Client: The target is the Integron Cassette Protein Hfx-Cass5 domain-containing protein from Bacteroidota.

Target sequence: MIDDQILELGIDDKKRLYIKPVTERFVLIYRTATEVHWDDKGLFLYSPEPRGWTYFDWYRHIIEVVKNECDCKLILSEQTVWTNIANDLRKEIENC

Starting minibinder: SIFDYLDRLAREYPNDELRTVVEELKRLLRMLESGRLSGEERERTIRRIARYFRLLREVIREYAAERRGGHHHHRRRQ

Folding the sequences together gives this model.
């Protein structure tokens, strides 16, 4: 298992949770993981706008998929940029 | 070479997903060849390369099946 840091964690204007890693790439992850996608141009993981799950549920899903399917642990750091993440959600993610 | 093989595949199959996988494979193979990876990093990189070759095979099969499906559809009209 290799660690990578989260450069940015946010919610985009399409209401999708996204996670931008510092180093690793997750090309075609959607073929091995339910509704986790990789944007090759922006270099970020993302999930759909929540329907029944919360944003926190989707965060946990992305982290677990990357860990289980890609053997990579995505780690928050003091340098992580938070974009459009409400304080309550940020606290949930930080305490996970 | 493996790089030449991957380049030929990208030319033969003009498919965005295949091109993306080929580019990622080449990146990982160059990392492995650099000699700068050790221990767990090296082993993990080998596993990722193996996974991407499986994905590459899947993309190629789907591409070929889509073309064969269209060809097979025309043949079934016979």
């Amino acid at each position: 298992m290799i660690d990578d840091q989260i450069l940015e964690l946010g919610i985009d204007d399409k209401k999708r949770l996204y996670i931008k890693p510092v180093t690793e790439r997750f090309v075609l992850i959607y073929r091995t993981a339910t509704e986790v996608h990789w944007d090759d141009k922006g270099l970020f993981l993302y999930s759909p706008e929540p329907r029944g799950w919360t944003y926190f549920d989707w965060y946990r899903h992305i982290i677990e998929v990357v860990k289980n399917e890609c053997d990579c642990k995505l780690i928050l750091s003091e340098q992580t940029v938070w974009t459009n993440i409400a304080n309550d959600l940020r606290k949930e993610i930080e305490n996970c | 070479s493996i790089f030449d093989y991957l380049d030929r595949l990208a030319r033969e199959y003009p498919n965005d997903e295949l091109r993306t996988v080929v580019e990622e494979l080449k990146r990982l193979l160059r990392m492995l060849e650099s000699g700068r990876l050790s221990g767990e990093e090296r082993e993990r990189t080998i596993r990722r390369i193996a996974r991407y070759f499986r994905l590459l095979r899947e993309v190629i099969r789907e591409y070929a099946a889509e073309r064969r499906g269209g060809h097979h559809h025309h043949r079934r009209r016979q």

Consultant: Every structure and effect on binding discussed here is computed, not measured.

Client: How would binding shift if the starting binder took on V21→A and R48→S?

Consultant: It would likely weaken sharply, so the start remains the current lead. V21, on helix 2, rests against target L28, while R48, on helix 3, forms a salt bridge with target E24 and a hydrogen bond to target R25's backbone. With both shortened, no reliable complex emerges, and neither swap can be blamed alone.

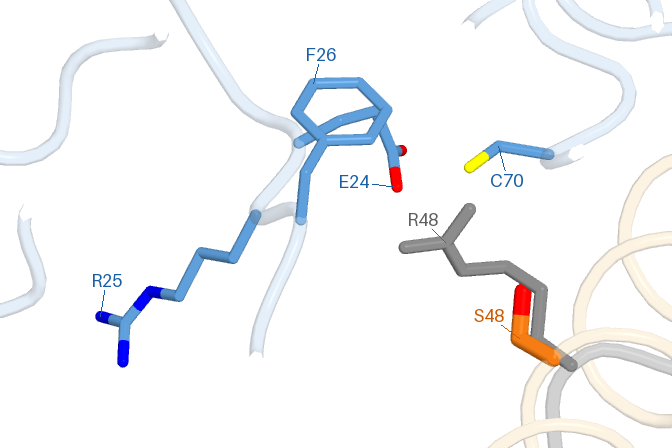
R48→S overlaid on the earlier pose near target E24, R25, F26 and C70, with the old side chain gray, the new one orange and target residues blue. Dashes in these pictures mark polar contacts in a single prediction; a bond that most other predictions lack is treated as absent in the text.

Client: Does the E17→D design bind more tightly or more loosely than the current lead?

Consultant: More tightly, by prediction, and it becomes the current lead. On helix 2, aspartate keeps glutamate's contact with target L28, hydrogen bond to Y30 and salt bridge with R31. It adds packing against Y30, and binder V59 now meets target R31. The shorter acid may let the surfaces sit closer.

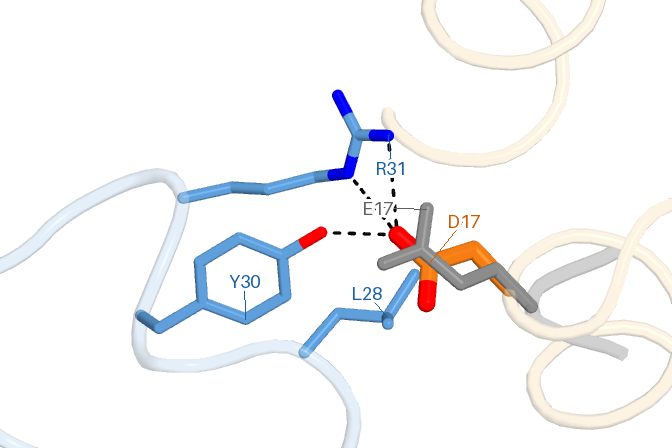
E17→D beside target L28, Y30 and R31.

Client: Is the design with R47→H and Q78→M a poorer binder than the current lead?

Consultant: No, it is predicted to be about equivalent, and neither swap is kept. On helix 3, histidine gives up R47's salt bridge with target D71, while the binder's previously free tail end meets target T34 through methionine. The pose shifts, and binder R44 loses its bridge to target E24. Gains and losses may cancel.

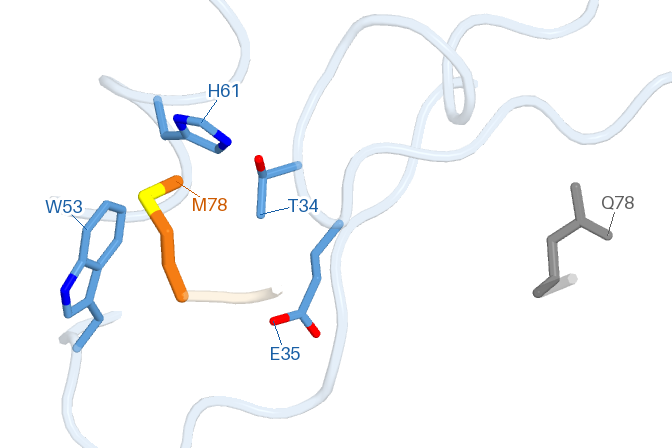
Q78→M near target T34, E35, W53 and H61, with the old binder overlaid on the new pose.

Client: What would E40→Y with Q78→Y do to binding?

Consultant: It would probably not shift, so the current lead stays. Neither original residue holds the target steadily in this lead. The tyrosine on helix 3 only grazes target I2, and the one in the tail finds no lasting partner, so the rings add little contact.

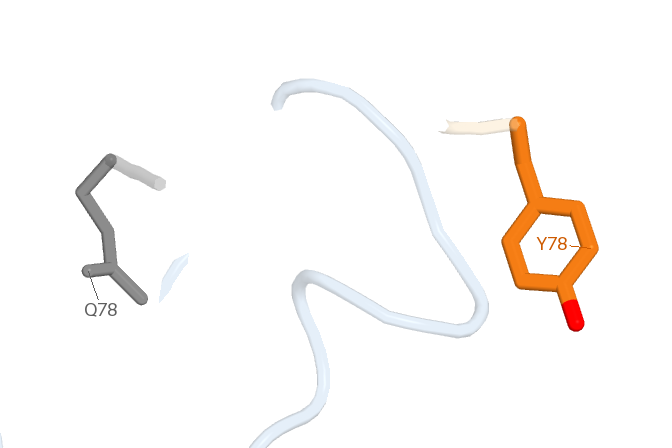
Q78→Y, with the old binder overlaid on the new pose and no target residue near enough to draw.

Client: Does R47→M alone make binding tighter or looser?

Consultant: Neither; it is modelled to bind about as well, and is not kept. The salt bridge with target D71 disappears and methionine makes no steady contact, though binder R48 gains packing against target E24. That bridge seems dispensable in this background.

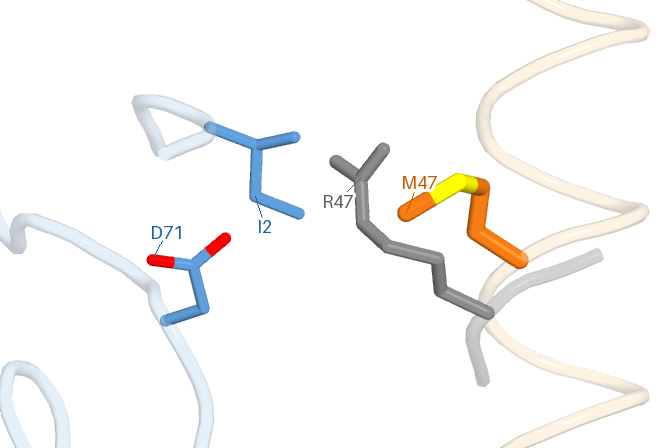
R47→M beside target I2 and D71.

Client: Is the design with E62→Y and R77→M a poorer binder?

Consultant: Yes, far poorer in the prediction, with no dependable placement on the target. E62, on helix 3, pairs with target R31, whereas R77, in the tail, has no steady partner. Losing the charge pair is the likelier cause, but the two swaps come together, so that is unproven.

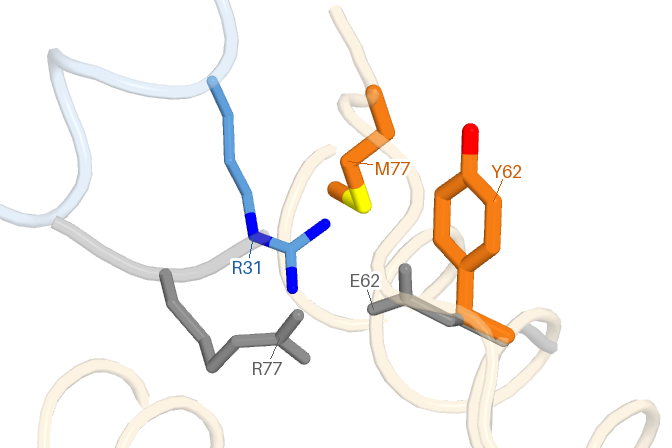
R77→M and E62→Y overlaid on the earlier pose, with target R31.

Client: How would binding shift with R48→Q?

Consultant: It would probably strengthen greatly, and this becomes the current lead. Arginine's links to target E24 and R25 give way to glutamine packing against target C70. Binder E40 gains packing and a backbone hydrogen bond with target M1, though it nears the like-charged target D71, and binder E24 loses a salt bridge with target R25. A smaller, neutral side chain may let helix 3 settle better.

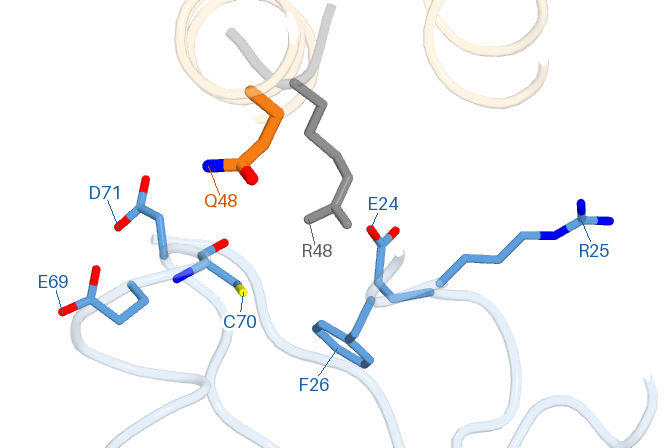
R48→Q among target E24, R25, F26, E69, C70 and D71.

Client: Does the D17→M design bind more tightly or more loosely?

Consultant: Far more loosely, by prediction, and no convincing complex forms. Methionine is hydrophobic and cannot reproduce aspartate's hydrogen bond to target Y30 or salt bridge with R31. Both acids tried here make those links, which suggests the carboxylate matters.

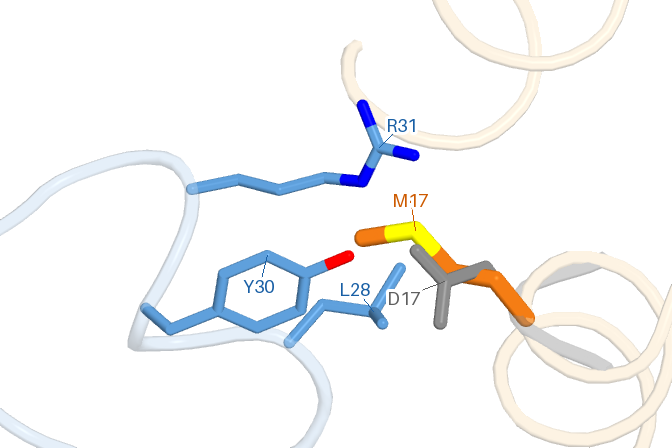
D17→M overlaid on the earlier pose beside target L28, Y30 and R31.

Client: Is the design with binder E24→I poorer than the current lead?

Consultant: Yes, its predicted binding is much poorer, and its placement is uncertain. This helix 2 glutamate lies against target R25 and V27. Isoleucine might suit the valine, but it is branched and uncharged, probably a poor match for the arginine.

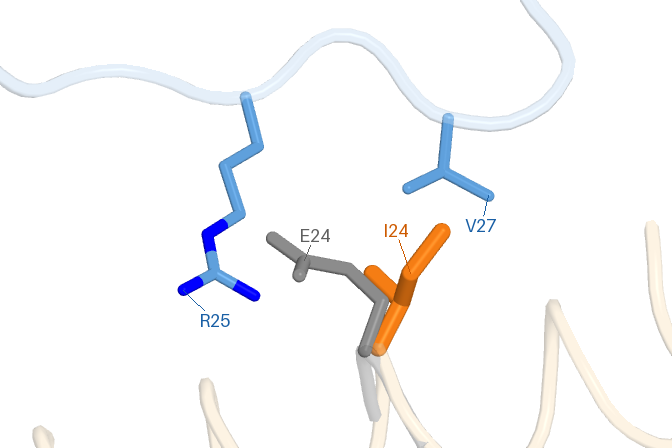
Binder E24→I overlaid on the earlier pose beside target R25 and V27.

Client: What would happen to binding with R44→V?

Consultant: It would likely weaken severely. From helix 3, R44 lies against target I2 and D71, bridges to target E24 and hydrogen-bonds to the backbone of C70 and D71. Valine has neither the reach nor the polar groups for that network, and the design has no trustworthy pose.

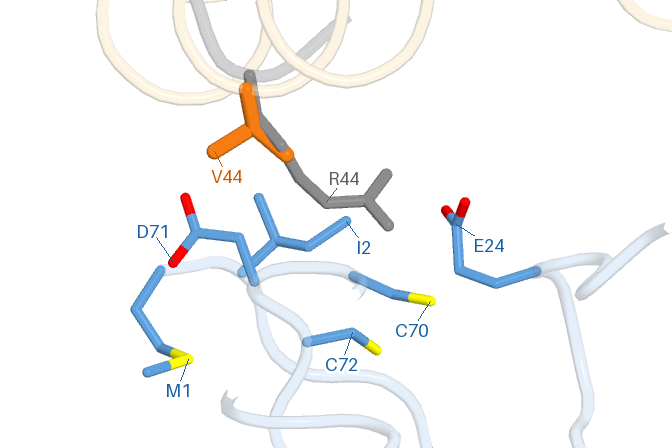
R44→V with target M1, I2, E24, C70, D71 and C72.

Client: Does R44→Q bind more tightly or more loosely than the current lead?

Consultant: Much more loosely, as modelled. Glutamine keeps the contact with target I2 and the backbone hydrogen bonds, but loses the bridge to target E24 and the packing against D71. Binder E40 also lets go of target M1. Hydrogen bonding without the charge appears insufficient.

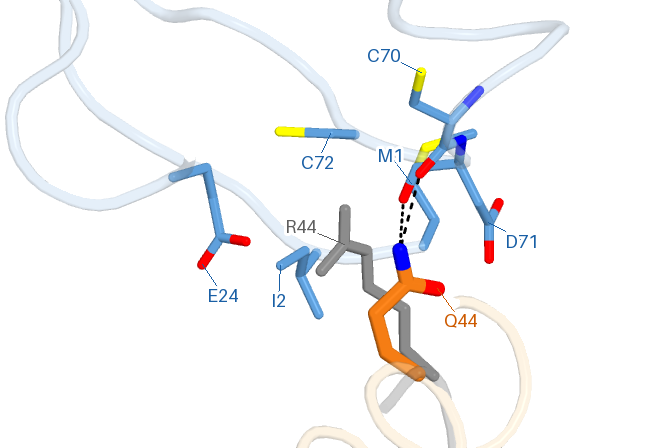
R44→Q with target M1, I2, E24, C70, D71 and C72.

Client: Is the design with E41→Q and A64→E a poorer binder?

Consultant: No, it is predicted to be better, and both swaps enter the current lead. Both sit on helix 3. Position 41 only brushes target I2 before and after, and position 64 has no steady contact either way. The contacts do not explain the gain, and neither swap can be credited alone.

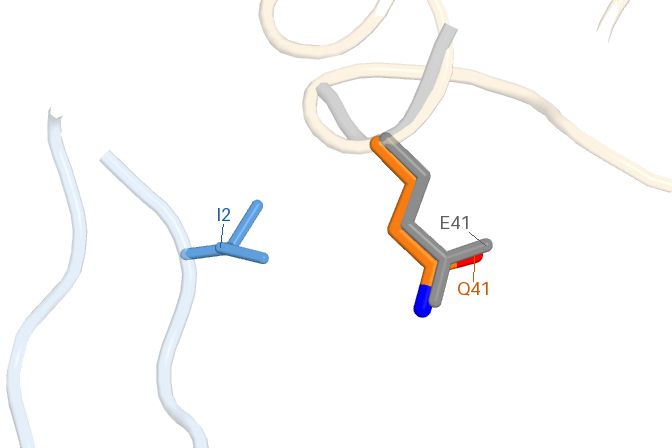
E41→Q beside target I2.

Client: How would binding respond to R44→K?

Consultant: It would likely weaken greatly. Lysine keeps the contact with target I2 and the bridge to target E24, but loses the backbone hydrogen bonds to C70 and D71. Binder Q48 stops packing against target C70, and binder E40 moves its packing from target M1 to I2. Taken with the glutamine result, this suggests the site needs both arginine's charge and its spread of hydrogen-bond donors.

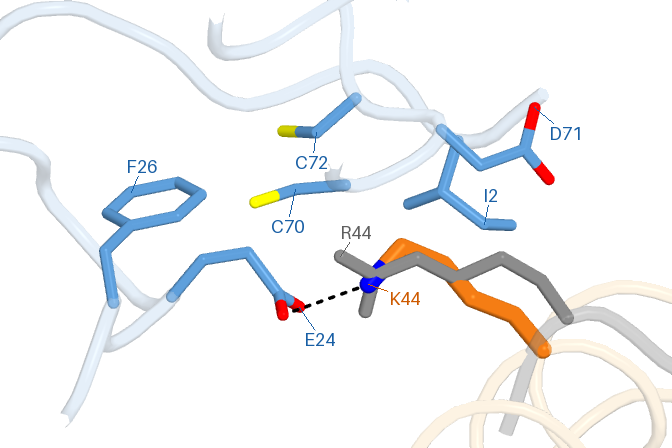
R44→K among target I2, E24, F26, C70, D71 and C72.

Client: Is binding tighter or looser with E58→W?

Consultant: Far looser, by prediction, with no reliable docking. E58, on helix 3, has no steady target contact, so lost contacts cannot explain this. A bulky ring might disturb the neighbouring interface, but that is conjecture.

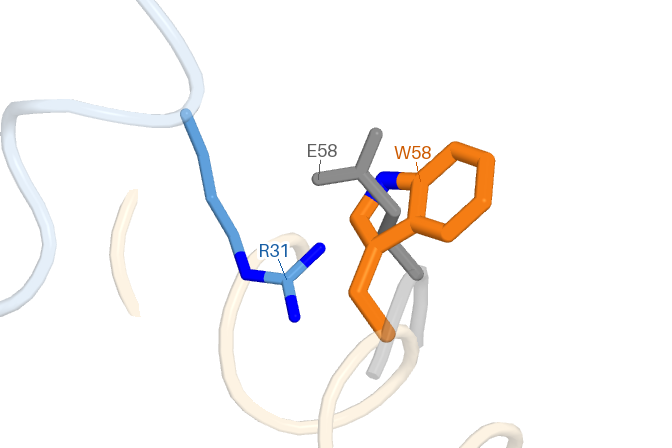
E58→W with target R31.

Client: Is the E40→L design a poorer binder than the current lead?

Consultant: Yes, it is expected to be poorer. Glutamate rests against target M1 and hydrogen-bonds to its backbone, while leucine cannot make that bond and scarcely reaches M1. Binder Q48 also loses its hold on target C70, and binder R44 its packing against target D71. The polar anchor seems worth having despite the nearby negative charge of D71.

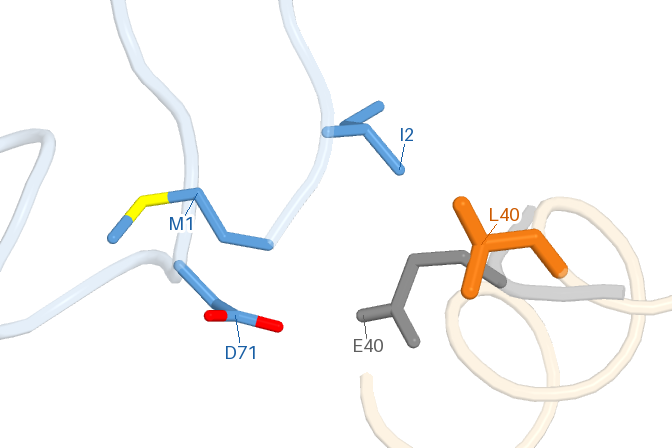
E40→L beside target M1, I2 and D71.

Client: How would binding shift if the binder took on V59→L?

Consultant: It would likely weaken. Either side chain on helix 3 meets target R31, but with leucine, binder D17 loses its bridge to R31 and its packing against target Y30. A new contact between binder T20 and target V27 evidently does not compensate. The extra bulk may nudge R31 away from the aspartate.

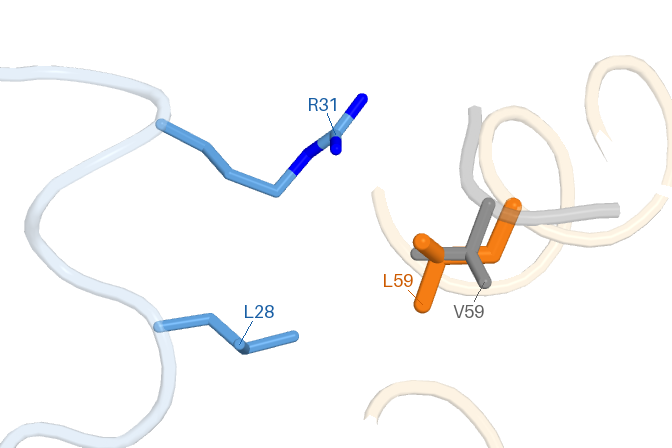
V59→L beside target L28 and R31.

Client: Does binder E24→W give tighter or looser binding?

Consultant: Much looser in the prediction, with no credible bound arrangement. A large ring replaces the flexible acid lying against target R25 and V27. Since isoleucine also fares badly, this spot probably prefers a polar or negative side chain to added hydrophobic surface.

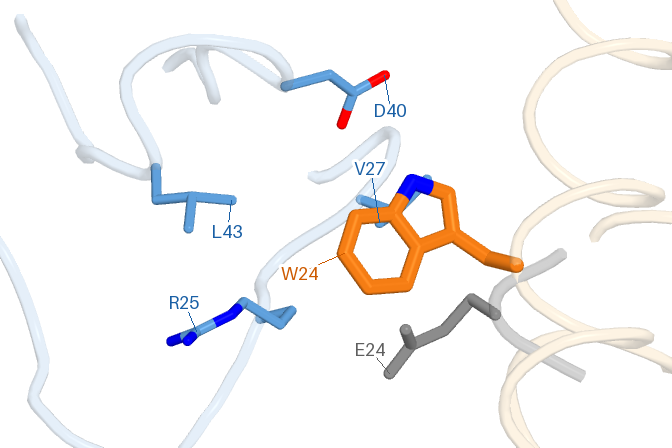
Binder E24→W with target R25, V27, D40 and L43.

Client: Is the R47→L design a poorer binder?

Consultant: Yes, far poorer as computed. Leucine loses the bridge to target D71 and finds no steady partner. Binder E40 releases target M1, although binder E24 regains its bridge to target R25. Methionine and histidine lose the D71 bridge with little effect, but in an earlier lead. R47 may matter more once binder E40 sits near target D71, or leucine itself may fit badly.

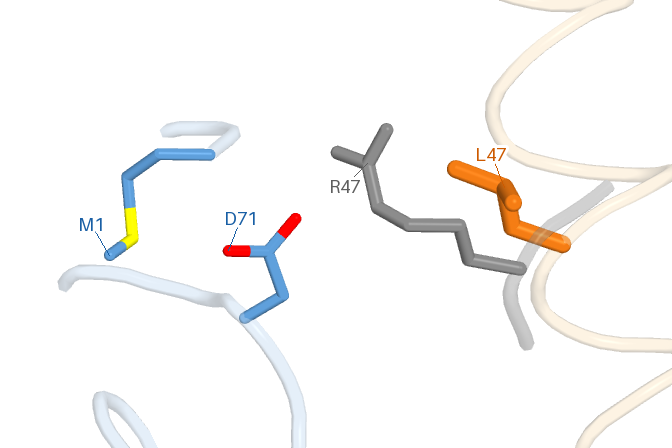
R47→L beside target M1 and D71.

Client: Which design ranks best overall?

Consultant: The one carrying E17→D, E41→Q, R48→Q and A64→E. It is predicted to bind far better than the start, with a confidently modelled interface.

Its sequence: SIFDYLDRLAREYPNDDLRTVVEELKRLLRMLESGRLSGEQRERTIRQIARYFRLLREVIREYEAERRGGHHHHRRRQ

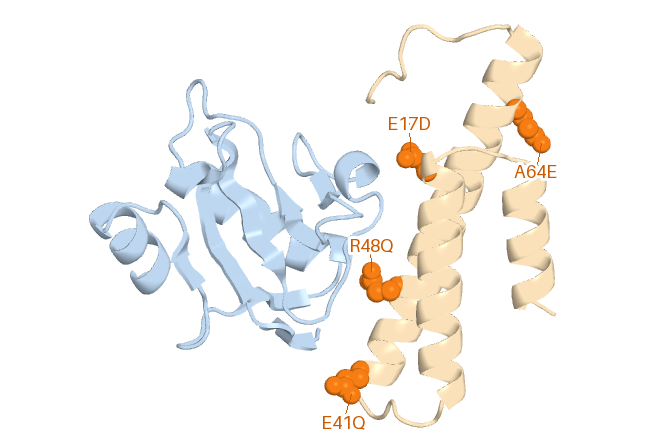
The whole final complex, with the target pale blue, the binder pale orange and side chains that differ from the start as orange spheres.

Client: What does this target want from a binder?

Consultant: The predictions favor two helices with closely fitted polar anchors. On helix 3, they favor arginine at 44, joining target E24 to the backbone of C70 and D71, and glutamine over arginine at 48, against target C70. Glutamate at 40 holds target M1, with arginine at 47 pairing with target D71.

On helix 2, they favor a short acid at 17 for target Y30 and R31, and glutamate at 24 against target R25 and V27. Target R31 also meets a compact valine at binder position 59 and an acid at 62. Binder V21, Y52 and L55 cover target V27 and L28, and binder R51 hydrogen-bonds to target T32 and E69, though no single swap tests these.

The predictions argue against replacing R44, even with lysine, against hydrophobic swaps at 17, 24 and 58, and against leucine at 40, 47 or 59. Designs with tail swaps show no advantage, and a contact that looks dispensable in one lead may matter in another.